Mutating a minibinder against a Flavobacterium acyltransferase

The target is an acyltransferase from Flavobacterium.

Target sequence: MIIKRLKRAKLIFSRHKIAWRWIFLNSIVTPMYSKHLRAFILRKMGSKIAKGVSIYRNCYIWDGSKIEIETGSTIGFKVHLDDRRGIKIGKNVTIASEVMIWTLHHDYNDIHFKAIGAPVIVEDYVWICSRAIILPGVTIGEGAVIASGSVVTKDVAAWTVVGGVPAKKISERERKQYDYTPNEYWIPFV

Starting binder sequence: DDDDDDDDADFAELKQQLKQFAGNGEFEEEIEEIVENLKNGDIEKALEAFQEFVEDVEYDRALRR

A model of the two together, with the target as the first chain:
Amino acid sequence: MIIKRLKRAKLIFSRHKIAWRWIFLNSIVTPMYSKHLRAFILRKMGSKIAKGVSIYRNCYIWDGSKIEIETGSTIGFKVHLDDRRGIKIGKNVTIASEVMIWTLHHDYNDIHFKAIGAPVIVEDYVWICSRAIILPGVTIGEGAVIASGSVVTKDVAAWTVVGGVPAKKISERERKQYDYTPNEYWIPFV
Amino acid sequence: DDDDDDDDADFAELKQQLKQFAGNGEFEEEIEEIVENLKNGDIEKALEAFQEFVEDVEYDRALRR
Repeated sequence: MIIKRLKRAKLIFSRHKIAWRWIFLNSIVTPMYSKHLRAFILRKMGSKIAKGVSIYRNCYIWDGSKIEIETGSTIGFKVHLDDRRGIKIGKNVTIASEVMIWTLHHDYNDIHFKAIGAPVIVEDYVWICSRAIILPGVTIGEGAVIASGSVVTKDVAAWTVVGGVPAKKISERERKQYDYTPNEYWIPFV
Repeated sequence: DDDDDDDDADFAELKQQLKQFAGNGEFEEEIEEIVENLKNGDIEKALEAFQEFVEDVEYDRALRR
């Protein structure tokens, strides 16, 4: 039996651990309907997913071992999570559908196109609206709001509303004692 | 921190997704190997089993042409 599998494996060649990890995550795990099972498998892969977190279906996840999400937070449909340099998401964060978080890019001045990157940190009560793009190394301060379709290239101060390409301050978010938990609004089978 | 109910119910959907990936082929042994390694927290072995599973599925698909 083992010998037959080894012979068949030689007919179908692929040995890149990163590629197989990526295929497993994005072809098998993220399309599942059970949010519990998605989170469970991510924890087994090394990510730190608190209880009371929902990661919705069909996210793209590059590694699966370097995501940290605190309780109450939600990650919307088809969110792109490049965790190759680490993503840390605080409590009661809302990341809306089709947001992209990048932690790796390339130095366009390097003659070898060197990969460079830094973690993205999203603090408590942040709201990142649909289709926003967060570049490597950005810290988004507590309670900040990122308007839809924005490209965030620099750190965002706490309780600040930013928008545009590149994102710039639009206004301030009132510092209230917010009591919402985004995860309490989850929808079944998603 | 989930109760014991999670052990069996948690992996039924994973098995179904793997079976759907395989189409009409019979790959129960490979699917169980993936699932058992995930249960044990051995991600490297689970990914190796998944690679063998995919290669077996692709070989079987080539034979059906």

No experimental measurements enter here; all structures and binding effects are computed predictions.

When you put Q17L+E44M+Q51M into the starting binder, our first parent, predicted affinity for the target falls. In the parent, Gln17 on helix 1 lies against the target's Ile28 and Met32. On helix 3, Glu44 forms a salt bridge with target Lys17 and Gln51 hydrogen-bonds to target Trp20. The variant cannot be placed reliably. Giving up those polar interactions may be the cost, but no mutation is isolated, and none is kept.

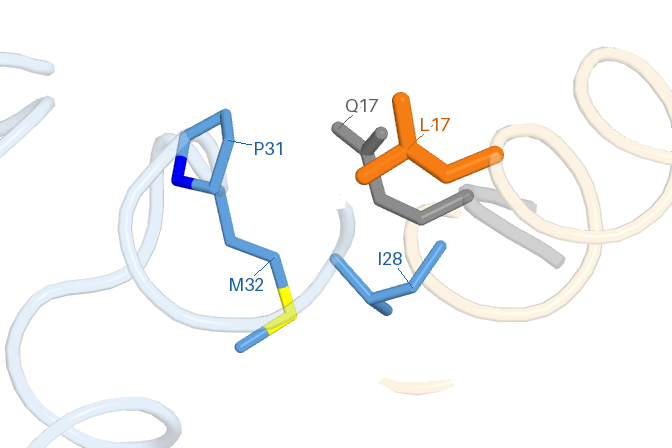
Q17L near target Ile28, Pro31 and Met32, with the old side chain gray, the new one orange and target residues blue. Here and below, any dashes link polar atoms that lie close in one sampled model; only those that persist from model to model count as bonds in the text.

I'd call L14F+E55F a big predicted winner for binding the target. Leu14 on helix 1 touches the target's Met32 and Ile41, whereas Phe14 also reaches Phe24, Ile28 and Leu37, apparently filling a broad hydrophobic patch. On helix 3, Glu55 only grazes target Trp20, while Phe55 rests against it. The binder also shifts: its Asp7 and Asp10 meet target Phe40, Asp7 pairs with target Lys44, and Glu13 leaves target Met32 and Tyr33. The two phenylalanines share the credit, and this becomes the parent.

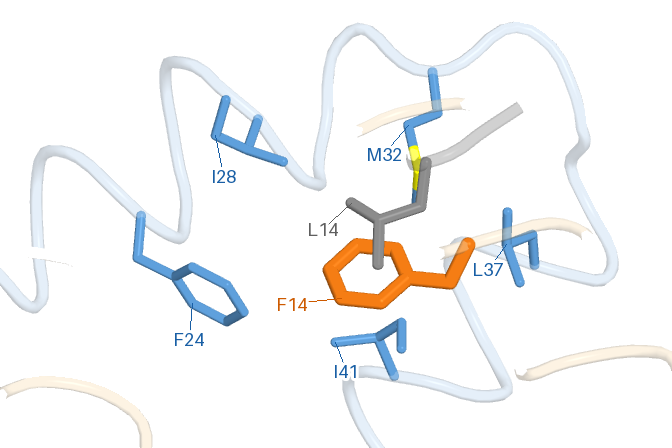
L14F among target Phe24, Ile28, Met32, Leu37 and Ile41.

For F11L+E44N+E48D, the computed call is weaker binding than the parent. Phe11 on helix 1 spans the target's Phe40 and Lys44, but the smaller leucine keeps only Phe40. Neutral Asn44 loses the salt bridge to target Lys17, although Asp48, farther along helix 3, forms one in its place. Either the lost packing or the relocated charge could be responsible. The parent stays.

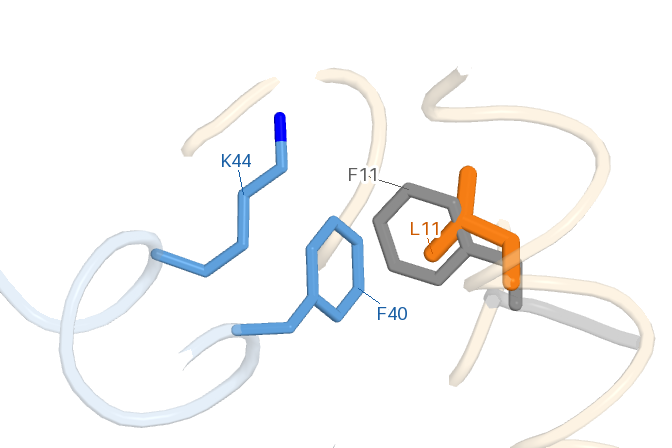
F11L beside target Phe40 and Lys44.

Try F50W+Q51I, and binding drops sharply, per the model. The parent's Phe50 sits among the target's Trp20, Ile23, Phe24 and Ile28, with Gln51 alongside on Trp20. Tryptophan may be too bulky there, or the branched isoleucine may suit its site poorly. With no dependable structure of the complex I can't tell, and both are dropped.

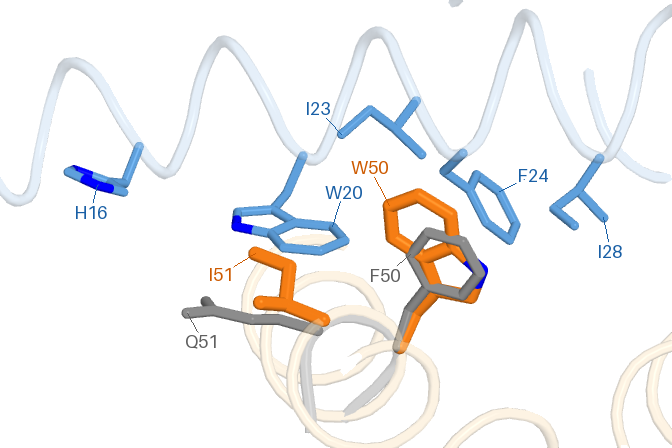
F50W+Q51I laid onto the parent's pose, with target His16, Trp20, Ile23, Phe24 and Ile28.

Against this target, D10W+L47Q is predicted to be a much worse binder than the parent. Asp10 on helix 1 hydrogen-bonds to target His36 and touches Phe40, while Leu47 on helix 3 lies against target Arg21 and Phe24. The model finds no convincing placement for the variant. A large ring at position 10 might crowd the interface, and an amide at 47 is plausibly a poor substitute for leucine's nonpolar packing. Neither is kept.

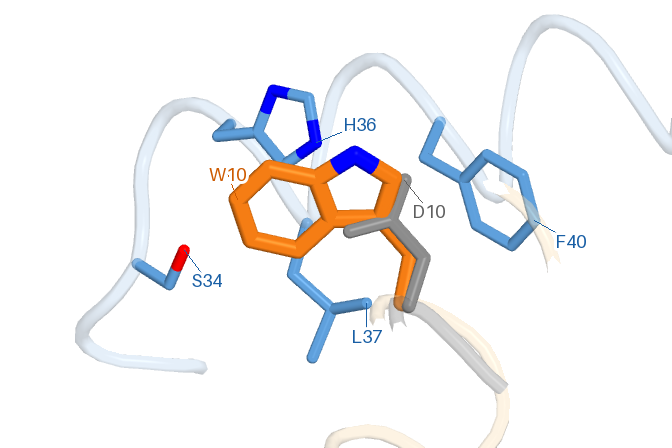
D10W laid onto the parent's pose, near target Ser34, His36, Leu37 and Phe40.

When you introduce D7E+F14L+L18R, expected affinity falls steeply. All three are on helix 1, and the resulting binding mode is uncertain. Leucine takes away the ring that spans the patch around the target's Phe24, Ile28 and Met32, while arginine brings a charge to a position skimming Ile28. Glutamate preserves the charge with which Asp7 engages target Lys44, so I suspect the other two more. The parent stands.

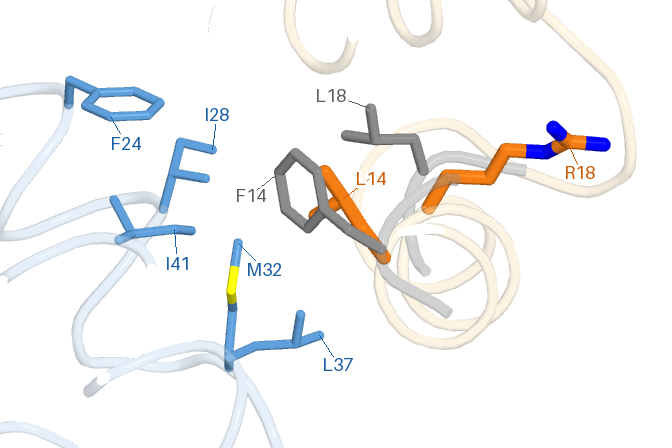
F14L+L18R with target Phe24, Ile28, Met32, Leu37 and Ile41.

I'd rate D1T+F14R+L38I a heavy loser for predicted binding. Arg14 retains only the target's Ile28 and Met32 from the patch that phenylalanine covers. The binder moves, breaking the Asp7 salt bridge to target Lys44 and the Asp10 hydrogen bond to target His36, and both aspartates now meet target Leu37. Ile38 on helix 2 gains firmer contact with target Phe24 and Ile41, and position 1 has no stable partner before or after. A charge on the hydrophobic patch is the likeliest problem, and the set is discarded.

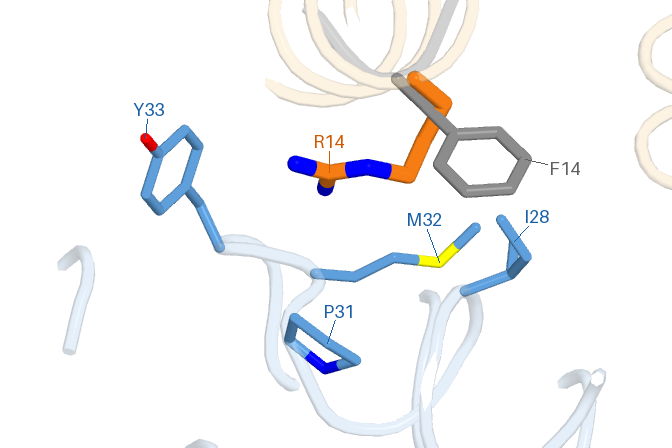
F14R with target Ile28, Pro31, Met32 and Tyr33, the old binder laid onto the new pose.

With F21P+F55V, the prediction is greatly weakened binding. The parent's Phe21 contacts target Ile28 and its Phe55 contacts target Trp20, so both mutations strip an aromatic ring from the interface. Proline may also disturb helix 1, since it lacks a backbone amide hydrogen. No trustworthy complex emerges to separate these explanations, and the parent is retained.

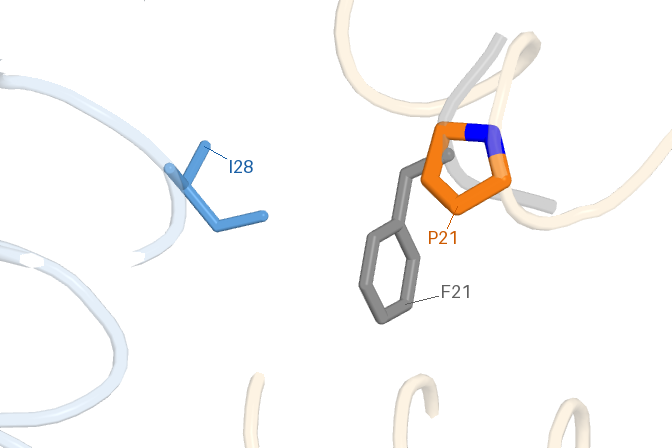
F21P laid onto the parent's pose, beside target Ile28.

Try D10L+E44D, and modelled binding rises. Leu10 gives up aspartate's hydrogen bond to target His36 and lies against target Leu37 and Phe40. Asp44 keeps the salt bridge to target Lys17, though without the longer glutamate's packing. Removing a charge beside nonpolar target residues could explain the gain, but the shorter acid may contribute too. Both mutations go into the new parent.

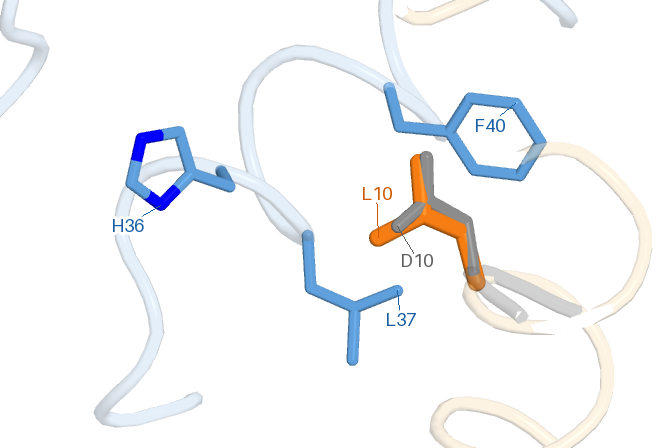
D10L beside target His36, Leu37 and Phe40.

D3W+L10F+Q51F comes out as a worse predicted binder than the parent. Trp3, in the N-terminal loop, finds no lasting partner. Phe10 adds target His36 to leucine's contacts, and Phe51 extends beyond target Trp20 to Ala9, Ile12 and Phe13. Meanwhile, the binder's Phe14 loses target Leu37, and its Phe55 trades target Trp20 for Arg5. The new contacts may come at the expense of better ones, and these mutations are left behind.

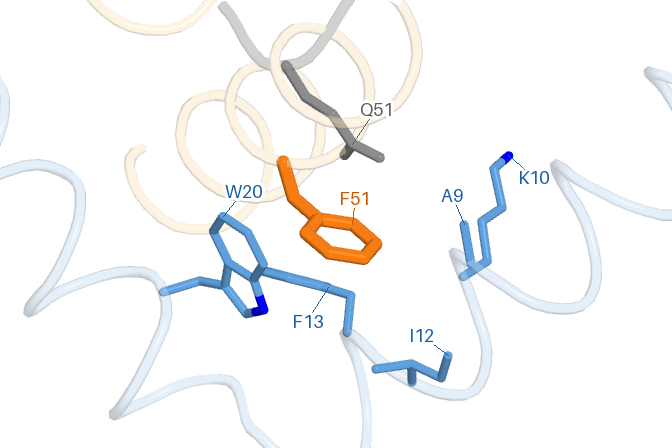
Q51F with target Ala9, Lys10, Ile12, Phe13 and Trp20.

When you put in D2N+L10N, predicted affinity holds about level. Asn2 loses the N-terminal loop's salt bridge to target Lys51, and Asn10 keeps target Phe40 but not Leu37. Neither interaction looks essential. This also tempers any argument that position 10 must be hydrophobic, since a modest size and no charge may be enough. The parent keeps Asp2 and Leu10.

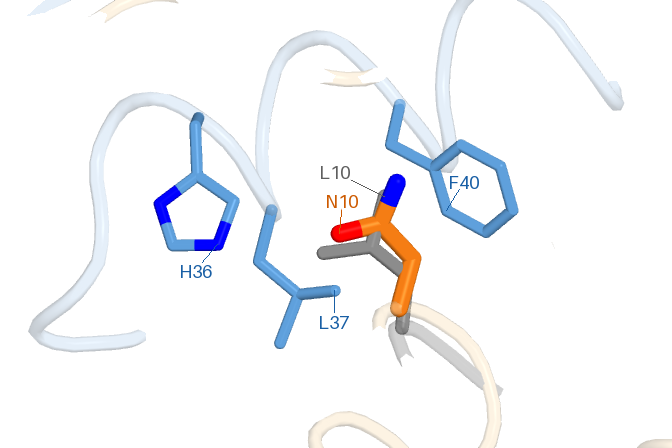
L10N near target His36, Leu37 and Phe40.

I'd call D2E+F11Q a predicted loser. Glu2 also gives up target Lys51 and merely brushes His36. Gln11 hardly reaches target Phe40 and leaves Lys44, while the binder's Phe14 loses target Ile28 and its Leu10 picks up His36. Because the previous variant tolerates losing the Lys51 bridge, I lean toward the missing Phe11 ring as the cause, which also fits the variant containing F11L. Neither mutation carries forward.

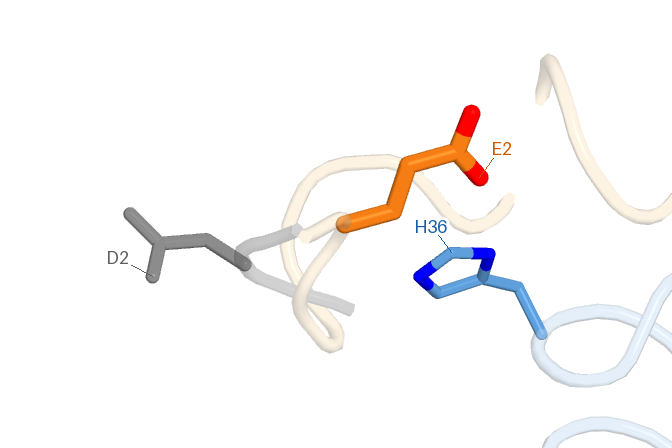
D2E near target His36, the old binder laid onto the new pose.

For Q17V+A46M+Q51R, the computed call is improved binding. Val17 maintains glutamine's contact with target Met32, and Arg51 stays on target Trp20, where its positive charge could interact favorably with the aromatic ring. Met46 on helix 3 reaches target Phe24, whereas alanine makes no steady contact, and the binder's Leu38 settles against target Lys44. The added methionine packing is an attractive explanation, though it is not tested alone. All three join the parent.

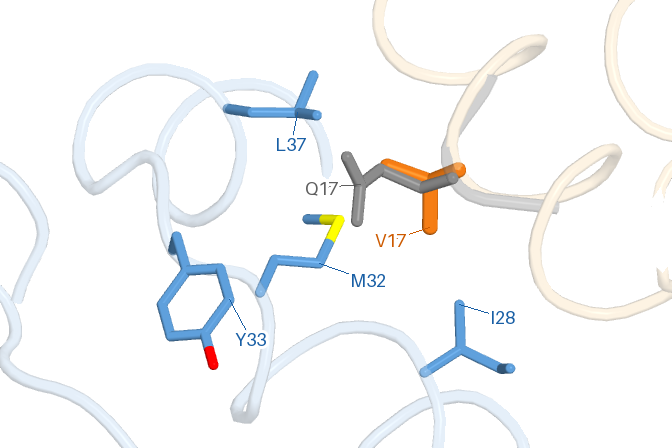
Q17V with target Ile28, Met32, Tyr33 and Leu37.

Try F27L+K45G+Y59E, and binding is essentially steady in the model. Position 27 is in a binder loop, and 45 and 59 are on helix 3. None engages the target consistently before or after, which probably explains why such different chemistry matters so little. The parent is unchanged.

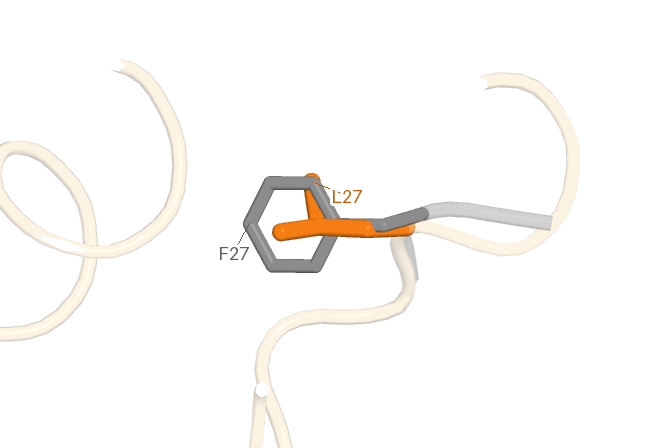
F27L, with no target residue close enough to be drawn.

D7E+K39R is expected to bind the target about as well as the parent. Glu7 reproduces aspartate's contact with target Phe40 and its salt bridge to Lys44, while Arg39 on helix 2 makes only a glancing contact with that lysine. Either acid seems to serve at position 7. Neither mutation is adopted.

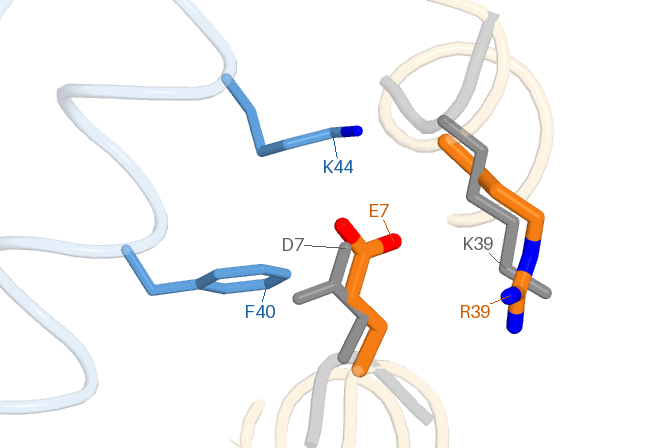
D7E+K39R beside target Phe40 and Lys44.

When you put D7E+E13A+G25P into the parent, predicted affinity barely moves. Glu7 again preserves aspartate's interactions. Ala13 on helix 1 loses glutamate's hydrogen bond to target Ser34 and most of its contact with Leu37, suggesting that these are dispensable. Loop position 25 stays clear of the target as either glycine or proline. The parent remains.

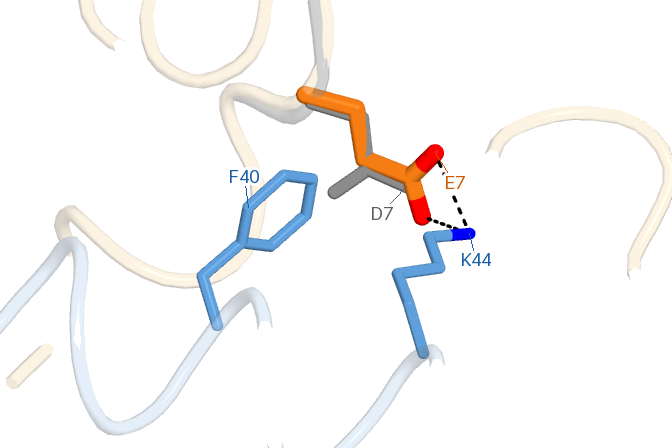
D7E beside target Phe40 and Lys44.

The best design overall carries D10L+L14F+Q17V+E44D+A46M+Q51R+E55F. It is predicted to bind far better than the starting binder, with a confidently modelled interface.

Final binder sequence: DDDDDDDDALFAEFKQVLKQFAGNGEFEEEIEEIVENLKNGDIDKMLEAFREFVFDVEYDRALRR

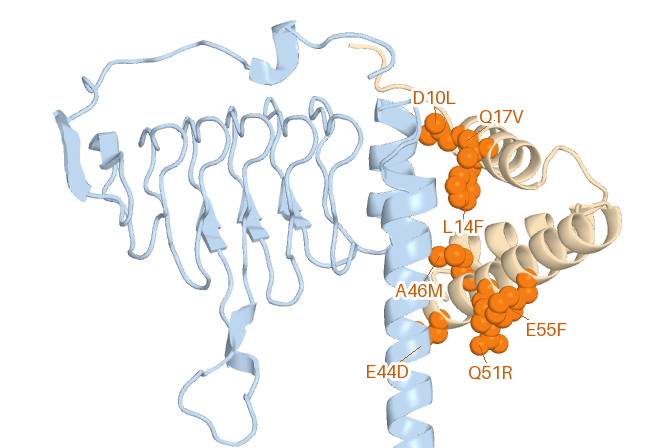
The whole final complex, with the target pale blue, the binder pale orange and side chains that differ from the start as orange spheres.

For this target, the predictions favor a largely hydrophobic face built from helices 1 and 3, though every variant combines mutations, so individual preferences are inferences. On helix 1, they favor Phe14 across the target's Phe24, Ile28, Met32, Leu37 and Ile41, Phe11 against target Phe40 and Lys44, and Phe21 on target Ile28. A modest, uncharged side chain suits position 10, and valine works at 17. On helix 3, the binder's Met46, Leu47 and Phe50 cover target Phe24, while Phe50, Arg51, Val54 and Phe55 gather around target Trp20. Acids at binder positions 7 and 44 pair with target Lys44 and Lys17, respectively.

The predictions argue against replacing the interface phenylalanines, and against large rings at 10, a charge at 14 or 18, a polar residue at 47, a neutral one at 44 or a purely hydrophobic one at 51. They show little preference among the residues tried at binder positions 13, 25, 27, 39, 45 and 59.